# Reshaping a nanobody against an Acetobacteraceae enzyme

The target was FIGfam138462 from Acetobacteraceae, annotated as acyl-CoA synthetase, AMP-(fatty) acid ligase / (3R)-hydroxymyristoyl-[ACP] dehydratase.

Target sequence, possibly a single domain: MTGASPAAAARTGRFAVPPDHPSLPGHFPGHPVVPGVVLLDAVFALAATNPAKLLRAKFAAPVGPGEEVEVAFEERAGNRLVFSCRCRGAVVLTGEFEAQESVA

Starting nanobody, numbered sequentially along the chain: EVQLVESGGGLVQPGGSLTLSCAASGFTFPLSIMAWYRQAPGKKRELVAYIGLFGNAKYMKSVKGRFTISRDNAKNSVYLQMNSLRAEDTAVYYCAAINLETRENYWGQGTLVTVSS

Modelled complex:
Amino acid sequence: MTGASPAAAARTGRFAVPPDHPSLPGHFPGHPVVPGVVLLDAVFALAATNPAKLLRAKFAAPVGPGEEVEVAFEERAGNRLVFSCRCRGAVVLTGEFEAQESVA
Amino acid sequence: EVQLVESGGGLVQPGGSLTLSCAASGFTFPLSIMAWYRQAPGKKRELVAYIGLFGNAKYMKSVKGRFTISRDNAKNSVYLQMNSLRAEDTAVYYCAAINLETRENYWGQGTLVTVSS
Repeated sequence: MTGASPAAAARTGRFAVPPDHPSLPGHFPGHPVVPGVVLLDAVFALAATNPAKLLRAKFAAPVGPGEEVEVAFEERAGNRLVFSCRCRGAVVLTGEFEAQESVA
Repeated sequence: EVQLVESGGGLVQPGGSLTLSCAASGFTFPLSIMAWYRQAPGKKRELVAYIGLFGNAKYMKSVKGRFTISRDNAKNSVYLQMNSLRAEDTAVYYCAAINLETRENYWGQGTLVTVSS
């Protein structure tokens, strides 16, 4: 925990996209990759708050089905949250979203 | 033009049920996270429920077990089934969307739900 803001303290979470996930049709021979919008969907689910607008996202490395992704959120000014995702210690996705003004 | 049009609000007695509907157009609905928010008089807008691209749902604590969010991608629609309604559920309910492909965010105009004897 960063503990920088008592109202919206930074949090971490984990997820893995299972190999039978509906987004992963059985046509990924040799090197299945989780689509980027699926990773973003999972990040927003973990945010547990009000992600009103995605400001930026950078996909730094591919993520396979079943691979565990660790997500960290950090608060920024203007109701913004920065997120970073790691798989096996390496950054795979970073980004930033704006929460709604009324989010606690 | 993007539109989110809520319907189904109204006056209902405590313990009653309502189904809210939100019809979407003008954007790629299946690539959007959909949500219901509400704002009671004098209160801040709060997230009620949201539903991801593949049907995973999350609820605020006070409505979990009473409300169900669902989506129908073929009809570009999201729904909120509200059961066991209480006076504290009185609010304007807003449909909201975040399109993950384009990063665009949309709001509806709201539908009023009043829970009163």

All structures and binding outcomes described here came from a structure prediction model, not from measurement.

## CDR2 and CDR3

The first variant combined N to R at position 56 in the nanobody's CDR2 with three CDR3 substitutions: I to L at position 98, R to A at position 103 and N to T at position 105. Predicted affinity fell relative to the starting design, which remained the parent, the best design so far and the base for the next variant.

In the parent, binder I98 lay against target A52, R103 against target L54, and N105 against target K53 while hydrogen bonding to the backbone of A52. Binder N56 had no consistent partner. The variant could not be placed reliably on the target. Disturbing several CDR3 contacts together may have been the cause, but no single substitution could be blamed.

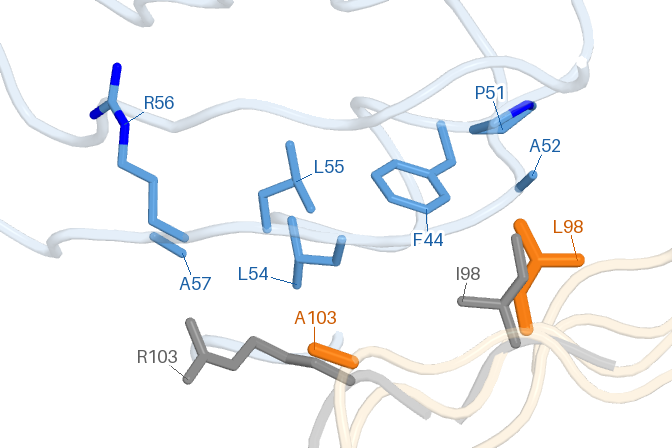
I to L at position 98 and R to A at position 103, overlaid on the parent's pose near target A52 and L54, with old side chains gray, new ones orange and target residues blue. The close-ups each come from a single predicted structure, whose polar contacts are dashed; a bond that most other predictions lack is treated as absent in the text.

Next came G to N at position 52, F to V at position 54, R to M at position 103 and N to M at position 105. This set came out far behind in the prediction. The parent's F54 ring had rested against target H21, S23 and V38, while its G52 just grazed target D41. Valine probably could not cover the same surface, and asparagine added bulk where there had been no side chain. With CDR3 also altered and no dependable bound structure, these effects could not be separated.

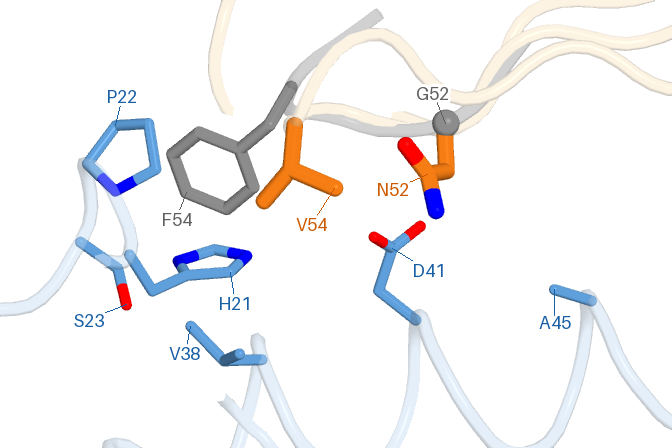
F to V at position 54 and G to N at position 52, overlaid on the parent's pose near target H21, S23, V38 and D41.

A lone CDR2 substitution, L to W at position 53, was predicted to impair binding severely. The leucine had sat against V37 and D41 on a target helix, with its backbone hydrogen bonded to D41. With tryptophan, the model found no convincing arrangement. A backbone hydrogen bond requires the loop to approach closely, and the large indole ring may have prevented that.

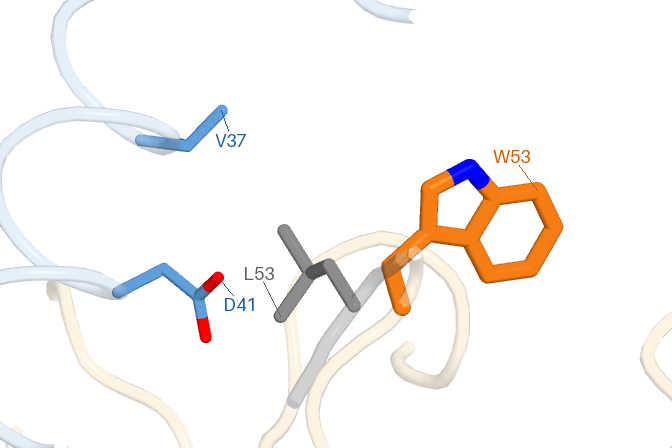
L to W at position 53, overlaid on the parent's pose beside target V37 and D41.

Another variant carried Y to D at position 50, L to F at position 53, F to S at position 54 and R to K at position 103. Predicted affinity fell sharply. Binder Y50 had hydrogen bonded to the backbone of target F44, and binder L53 and F54 had covered target V37 and V38. The variant's own contacts were uncertain. It introduced a negative charge near a largely nonpolar surface, enlarged position 53 and removed the ring at 54, any of which could have contributed.

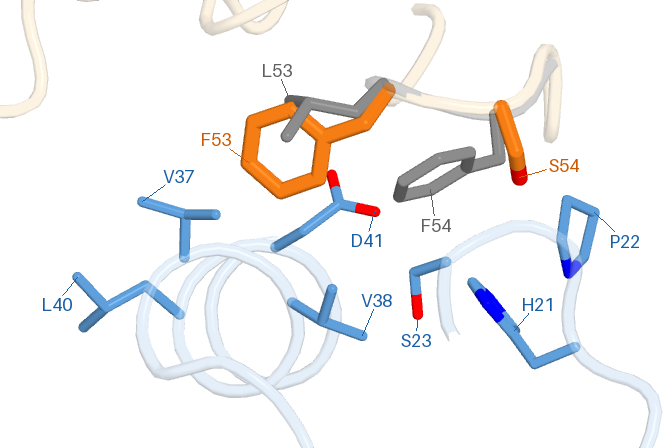
L to F at position 53 and F to S at position 54, overlaid on the parent's pose near target H21, V37, V38 and D41.

## Along the target helix, from D41 to A45

Changing K to R at position 58, in CDR2, left the design far behind the parent in the prediction. The lysine had only brushed target A45, yet the arginine variant had no well-defined position on the target. Both residues are positively charged, so the broader tip of arginine may have mattered, but such a faint original contact did not explain so large a loss.

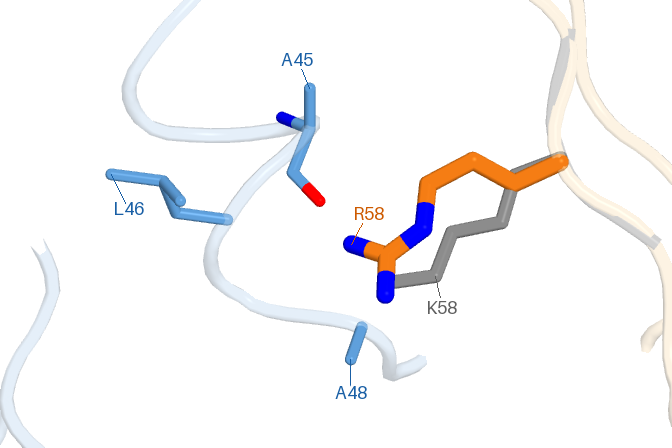
K to R at position 58, overlaid on the parent's pose near target A45, L46 and A48.

In CDR1, I to F at position 33 was predicted to impair binding greatly. The isoleucine had leaned on the ring of target F44, and after the substitution no trustworthy complex emerged. Two aromatic rings can pair well, but they need room and a suitable angle. The space beside target F44 may have been too small for a second ring.

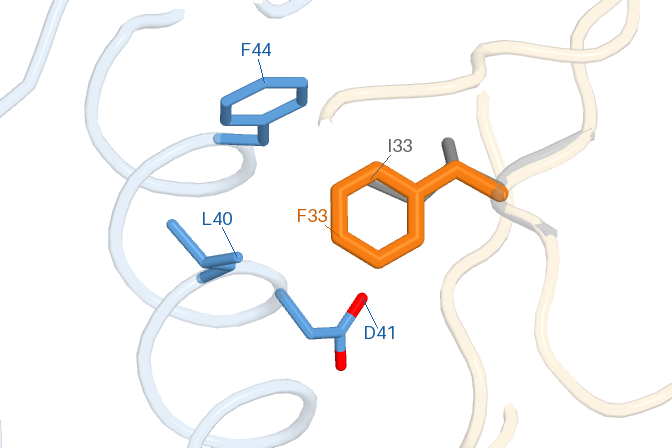
I to F at position 33, overlaid on the parent's pose near target L40, D41 and F44.

When G to N at position 52 was tested alone, predicted affinity fell. Glycine had made only glancing contact with target D41, and the asparagine variant's placement was uncertain. A side chain here may have crowded the helix or changed the shape of CDR2. The loss was smaller than in the earlier combination containing this substitution, suggesting that the other changes in that set had added damage of their own.

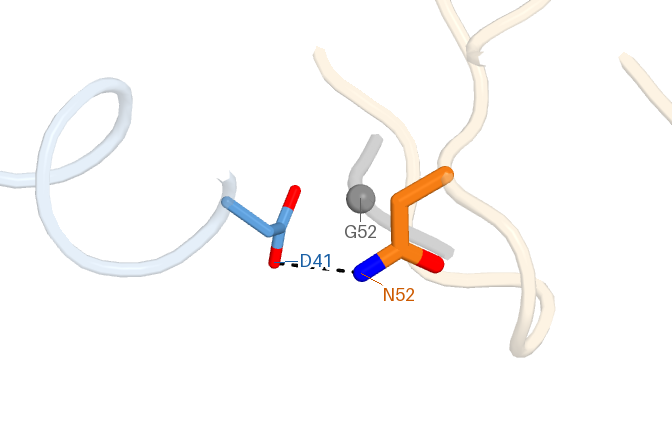
G to N at position 52, beside target D41.

## Facing target P51 and L54

With R to S at position 103 in CDR3, predicted affinity was essentially unchanged, and the parent was kept. Serine touched target L54, as arginine had. In this background, the contact apparently needed neither a positive charge nor a long side chain.

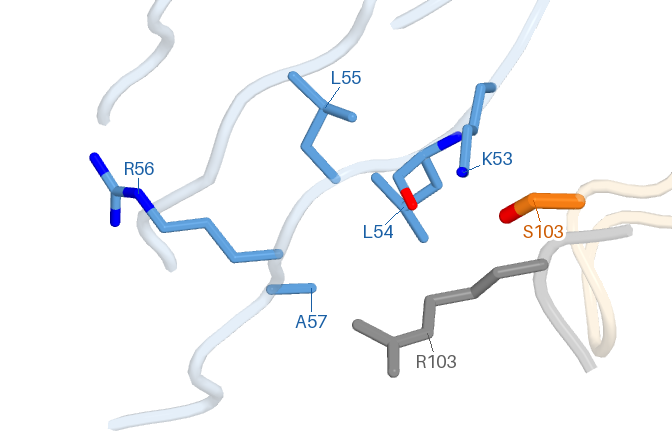
R to S at position 103, alongside target K53 through A57.

Substituting Y to L at position 50 in CDR2 was predicted to improve binding greatly, and this variant became the parent. Tyrosine's hydrogen bond to the backbone of target F44 gave way to a contact between leucine and target P51. Proline's ring offers a nonpolar surface that suits an aliphatic side chain, and the smaller residue may have let the proteins settle together more closely. A hydrogen bond is not always worth keeping, since its partners must give up bonds to water to form it.

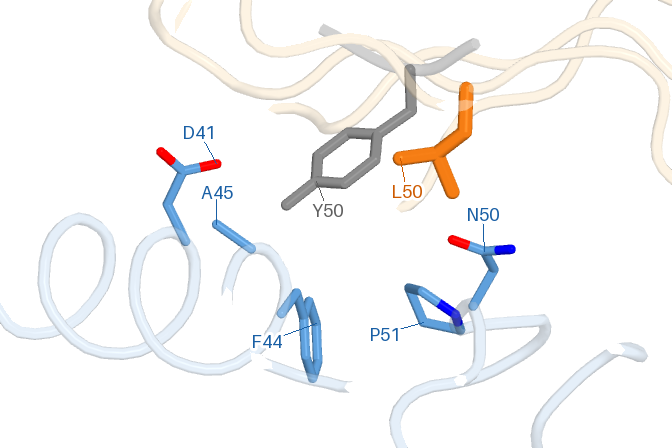
Y to L at position 50, near target F44, N50 and P51.

On the new parent, R to L at position 103 made predicted affinity fall steeply. Leucine still met target L54, but contacts disappeared elsewhere: binder framework residue L47 no longer rested on target Q100, nor binder N105 on target K53. This suggested that the branched side chain had shifted the nanobody's seating. Serine had been tolerated here, although on the previous parent, so shape seemed a likelier cause than lost charge.

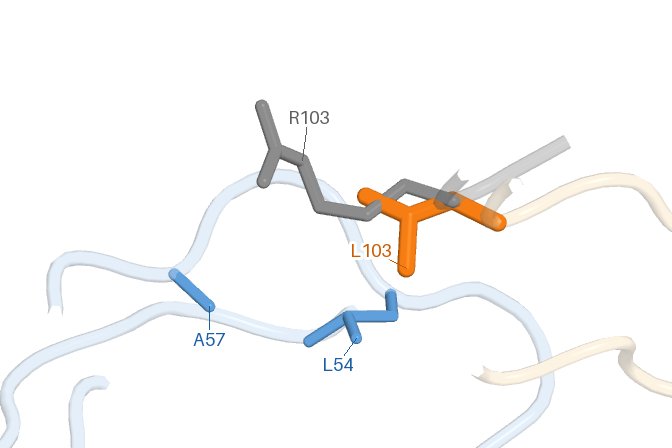
R to L at position 103, near target L54 and A57.

## CDR3 near target V37 and A52

The variant with E to V at position 101 came out far behind in the prediction. Glutamate had only skimmed target V37. Although valine might seem a natural partner for another valine, the model could not settle on a bound arrangement. The contacts did not account for this result; the glutamate may have helped through the loop's conformation or its exposure to water.

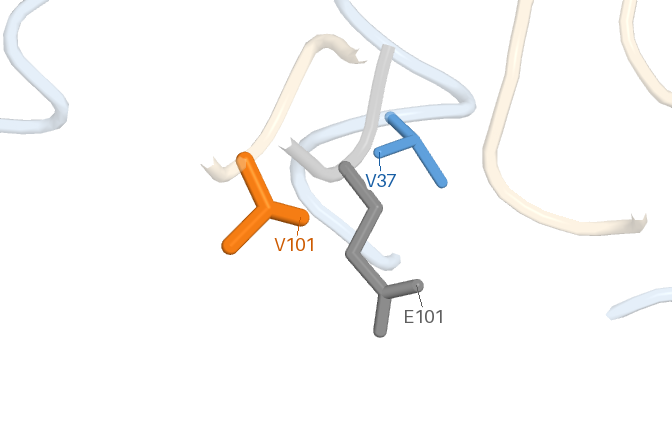
E to V at position 101, beside target V37.

Predicted affinity also fell sharply with I to A at position 98. In this parent, the isoleucine spanned target P51 and A52, adjoining the spot touched by binder L50. The alanine variant gave no reliable complex. Its single methyl group was probably too short to fill the space, weakening the nonpolar patch around the target's proline.

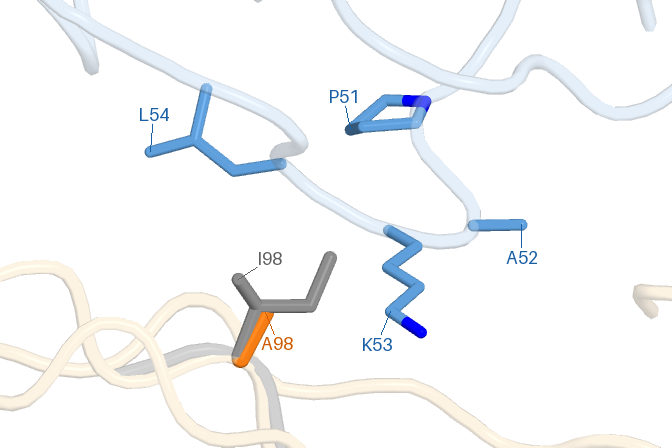
I to A at position 98, overlaid on the parent's pose near target P51, A52, K53 and L54.

## Around target F44 and N50

Back in CDR1, I to L at position 33 came out ahead in the prediction and was carried forward together with L50. Both side chains lay against target F44, so the gain involved no new partner. Leucine has the same size as isoleucine but branches one carbon farther from the backbone, which may have fitted the ring better. Together with the phenylalanine result, this pointed to a site sensitive to both size and shape.

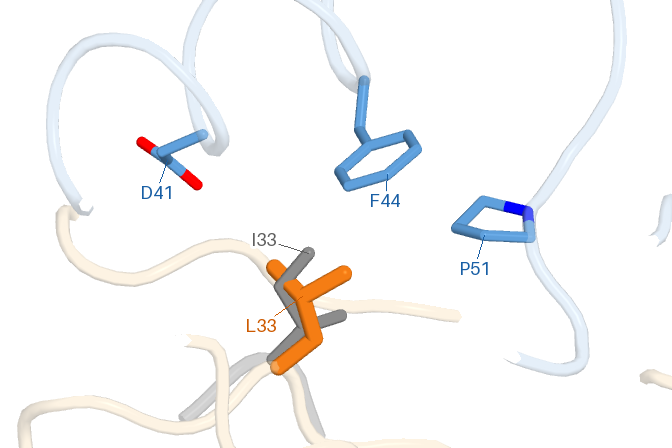
I to L at position 33, near target D41, F44 and P51.

The next variant combined P to I at position 30, L to N at position 31, L to I at position 50 and E to D at position 104. Predicted affinity rose, and all four substitutions passed into the new parent.

Binder I50 kept leucine's contact with target P51 and also reached target F44 and N50. In CDR1, N31 sat against target V37, which the earlier leucine had hardly reached. Positions 30 in CDR1 and 104 in CDR3 had no persistent target contact before or after. Elsewhere, binder K58 came to rest on target F44, while binder L100 lost touch with it. The broader contacts at 31 and 50 offered a plausible explanation, but neither substitution was tested alone, so the gain belonged to the set.

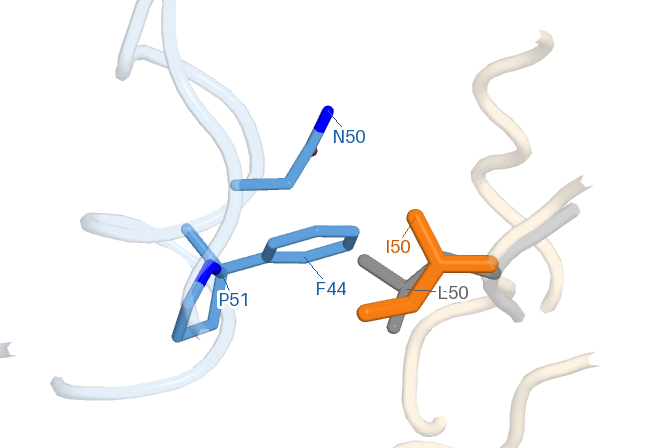
L to I at position 50, among target F44, N50 and P51.

On this parent, K to I at position 58 was predicted to impair binding heavily. The lysine was by now well engaged, hydrogen bonding to the backbones of target F44 and A47 and lying along target F44, A45 and N50. The isoleucine variant could not be positioned with any certainty. Its branched, nonpolar side chain may have crowded polar target groups without offering them a hydrogen bond.

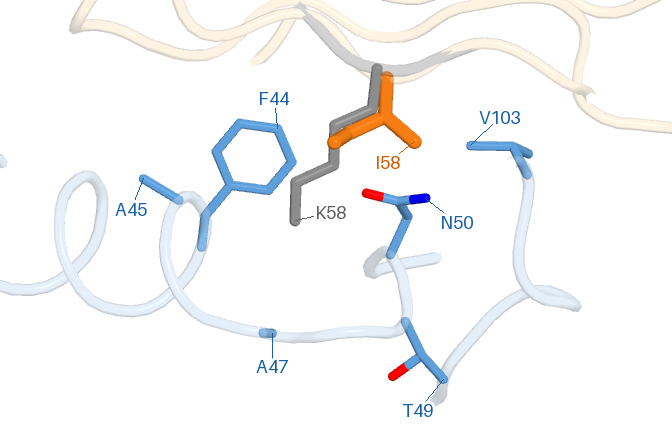
K to I at position 58, overlaid on the parent's pose near target F44, A45, A47 and N50.

At the same site, K to S at position 58 came out about level in the prediction, so the parent kept its lysine. Serine gave up the lysine's contacts but hydrogen bonded to target N50. Meanwhile, binder L100 regained contact with target F44 and binder I50 lost it. Positive charge therefore seemed dispensable here, and a small polar residue could apparently compensate in a way that isoleucine could not.

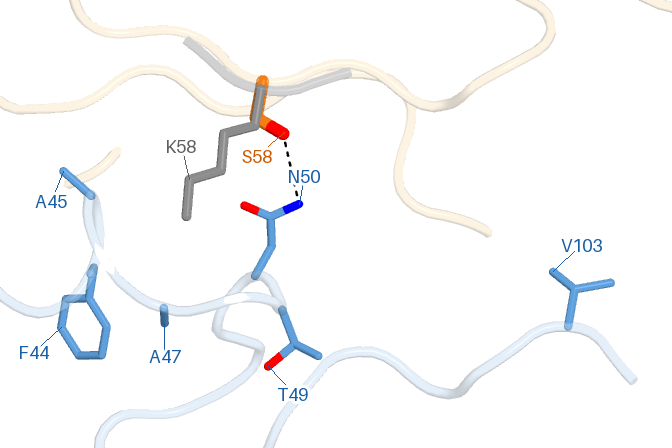
K to S at position 58, near target F44, A45, A47 and N50.

## The whole interface

The best design overall carried P to I at position 30, L to N at position 31, I to L at position 33, Y to I at position 50 (by way of leucine) and E to D at position 104. It came out far ahead of the starting nanobody in the prediction, and its interface was modelled with confidence.

Final sequence: EVQLVESGGGLVQPGGSLTLSCAASGFTFINSLMAWYRQAPGKKRELVAIIGLFGNAKYMKSVKGRFTISRDNAKNSVYLQMNSLRAEDTAVYYCAAINLETRDNYWGQGTLVTVSS

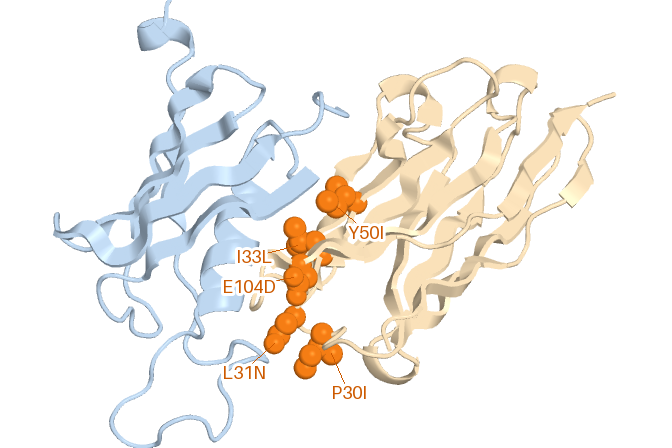
The whole final complex, with the target pale blue, the binder pale orange and the side chains that differ from the start shown as orange spheres.

The predictions favored medium-sized aliphatic side chains around target F44, P51 and A52: leucine at binder position 33, leucine or isoleucine at 50, and isoleucine at 98. Replacing the tyrosine at 50 gave the largest predicted gain, whereas phenylalanine at 33 and alanine at 98 were strongly disfavored.

Along the target helix, the favored design kept glycine at 52, L53 against target V37 and D41 with its backbone hydrogen bond, and aromatic F54 against target H21 and V38. Binder L100 covered target V37, L40 and D41, and binder N31 also met V37. Farther along the interface, binder N105 hydrogen bonded to the backbone of target A52, and framework residues Y37 and L47 engaged target Q100. Of these positions, only 52 and 53 were varied alone, and added bulk lowered predicted affinity at both.

At the remaining sites, the predictions favored particular polar residues: lysine or serine at 58, glutamate at 101, and arginine at 103, which finished against target L54 and R56 and had been matched by serine in the starting background. They argued against the branched hydrophobic replacements tried at all three positions, and against arginine at 58, at least in the starting design. Overall, they favored a closely fitted aliphatic center with polar side chains around it.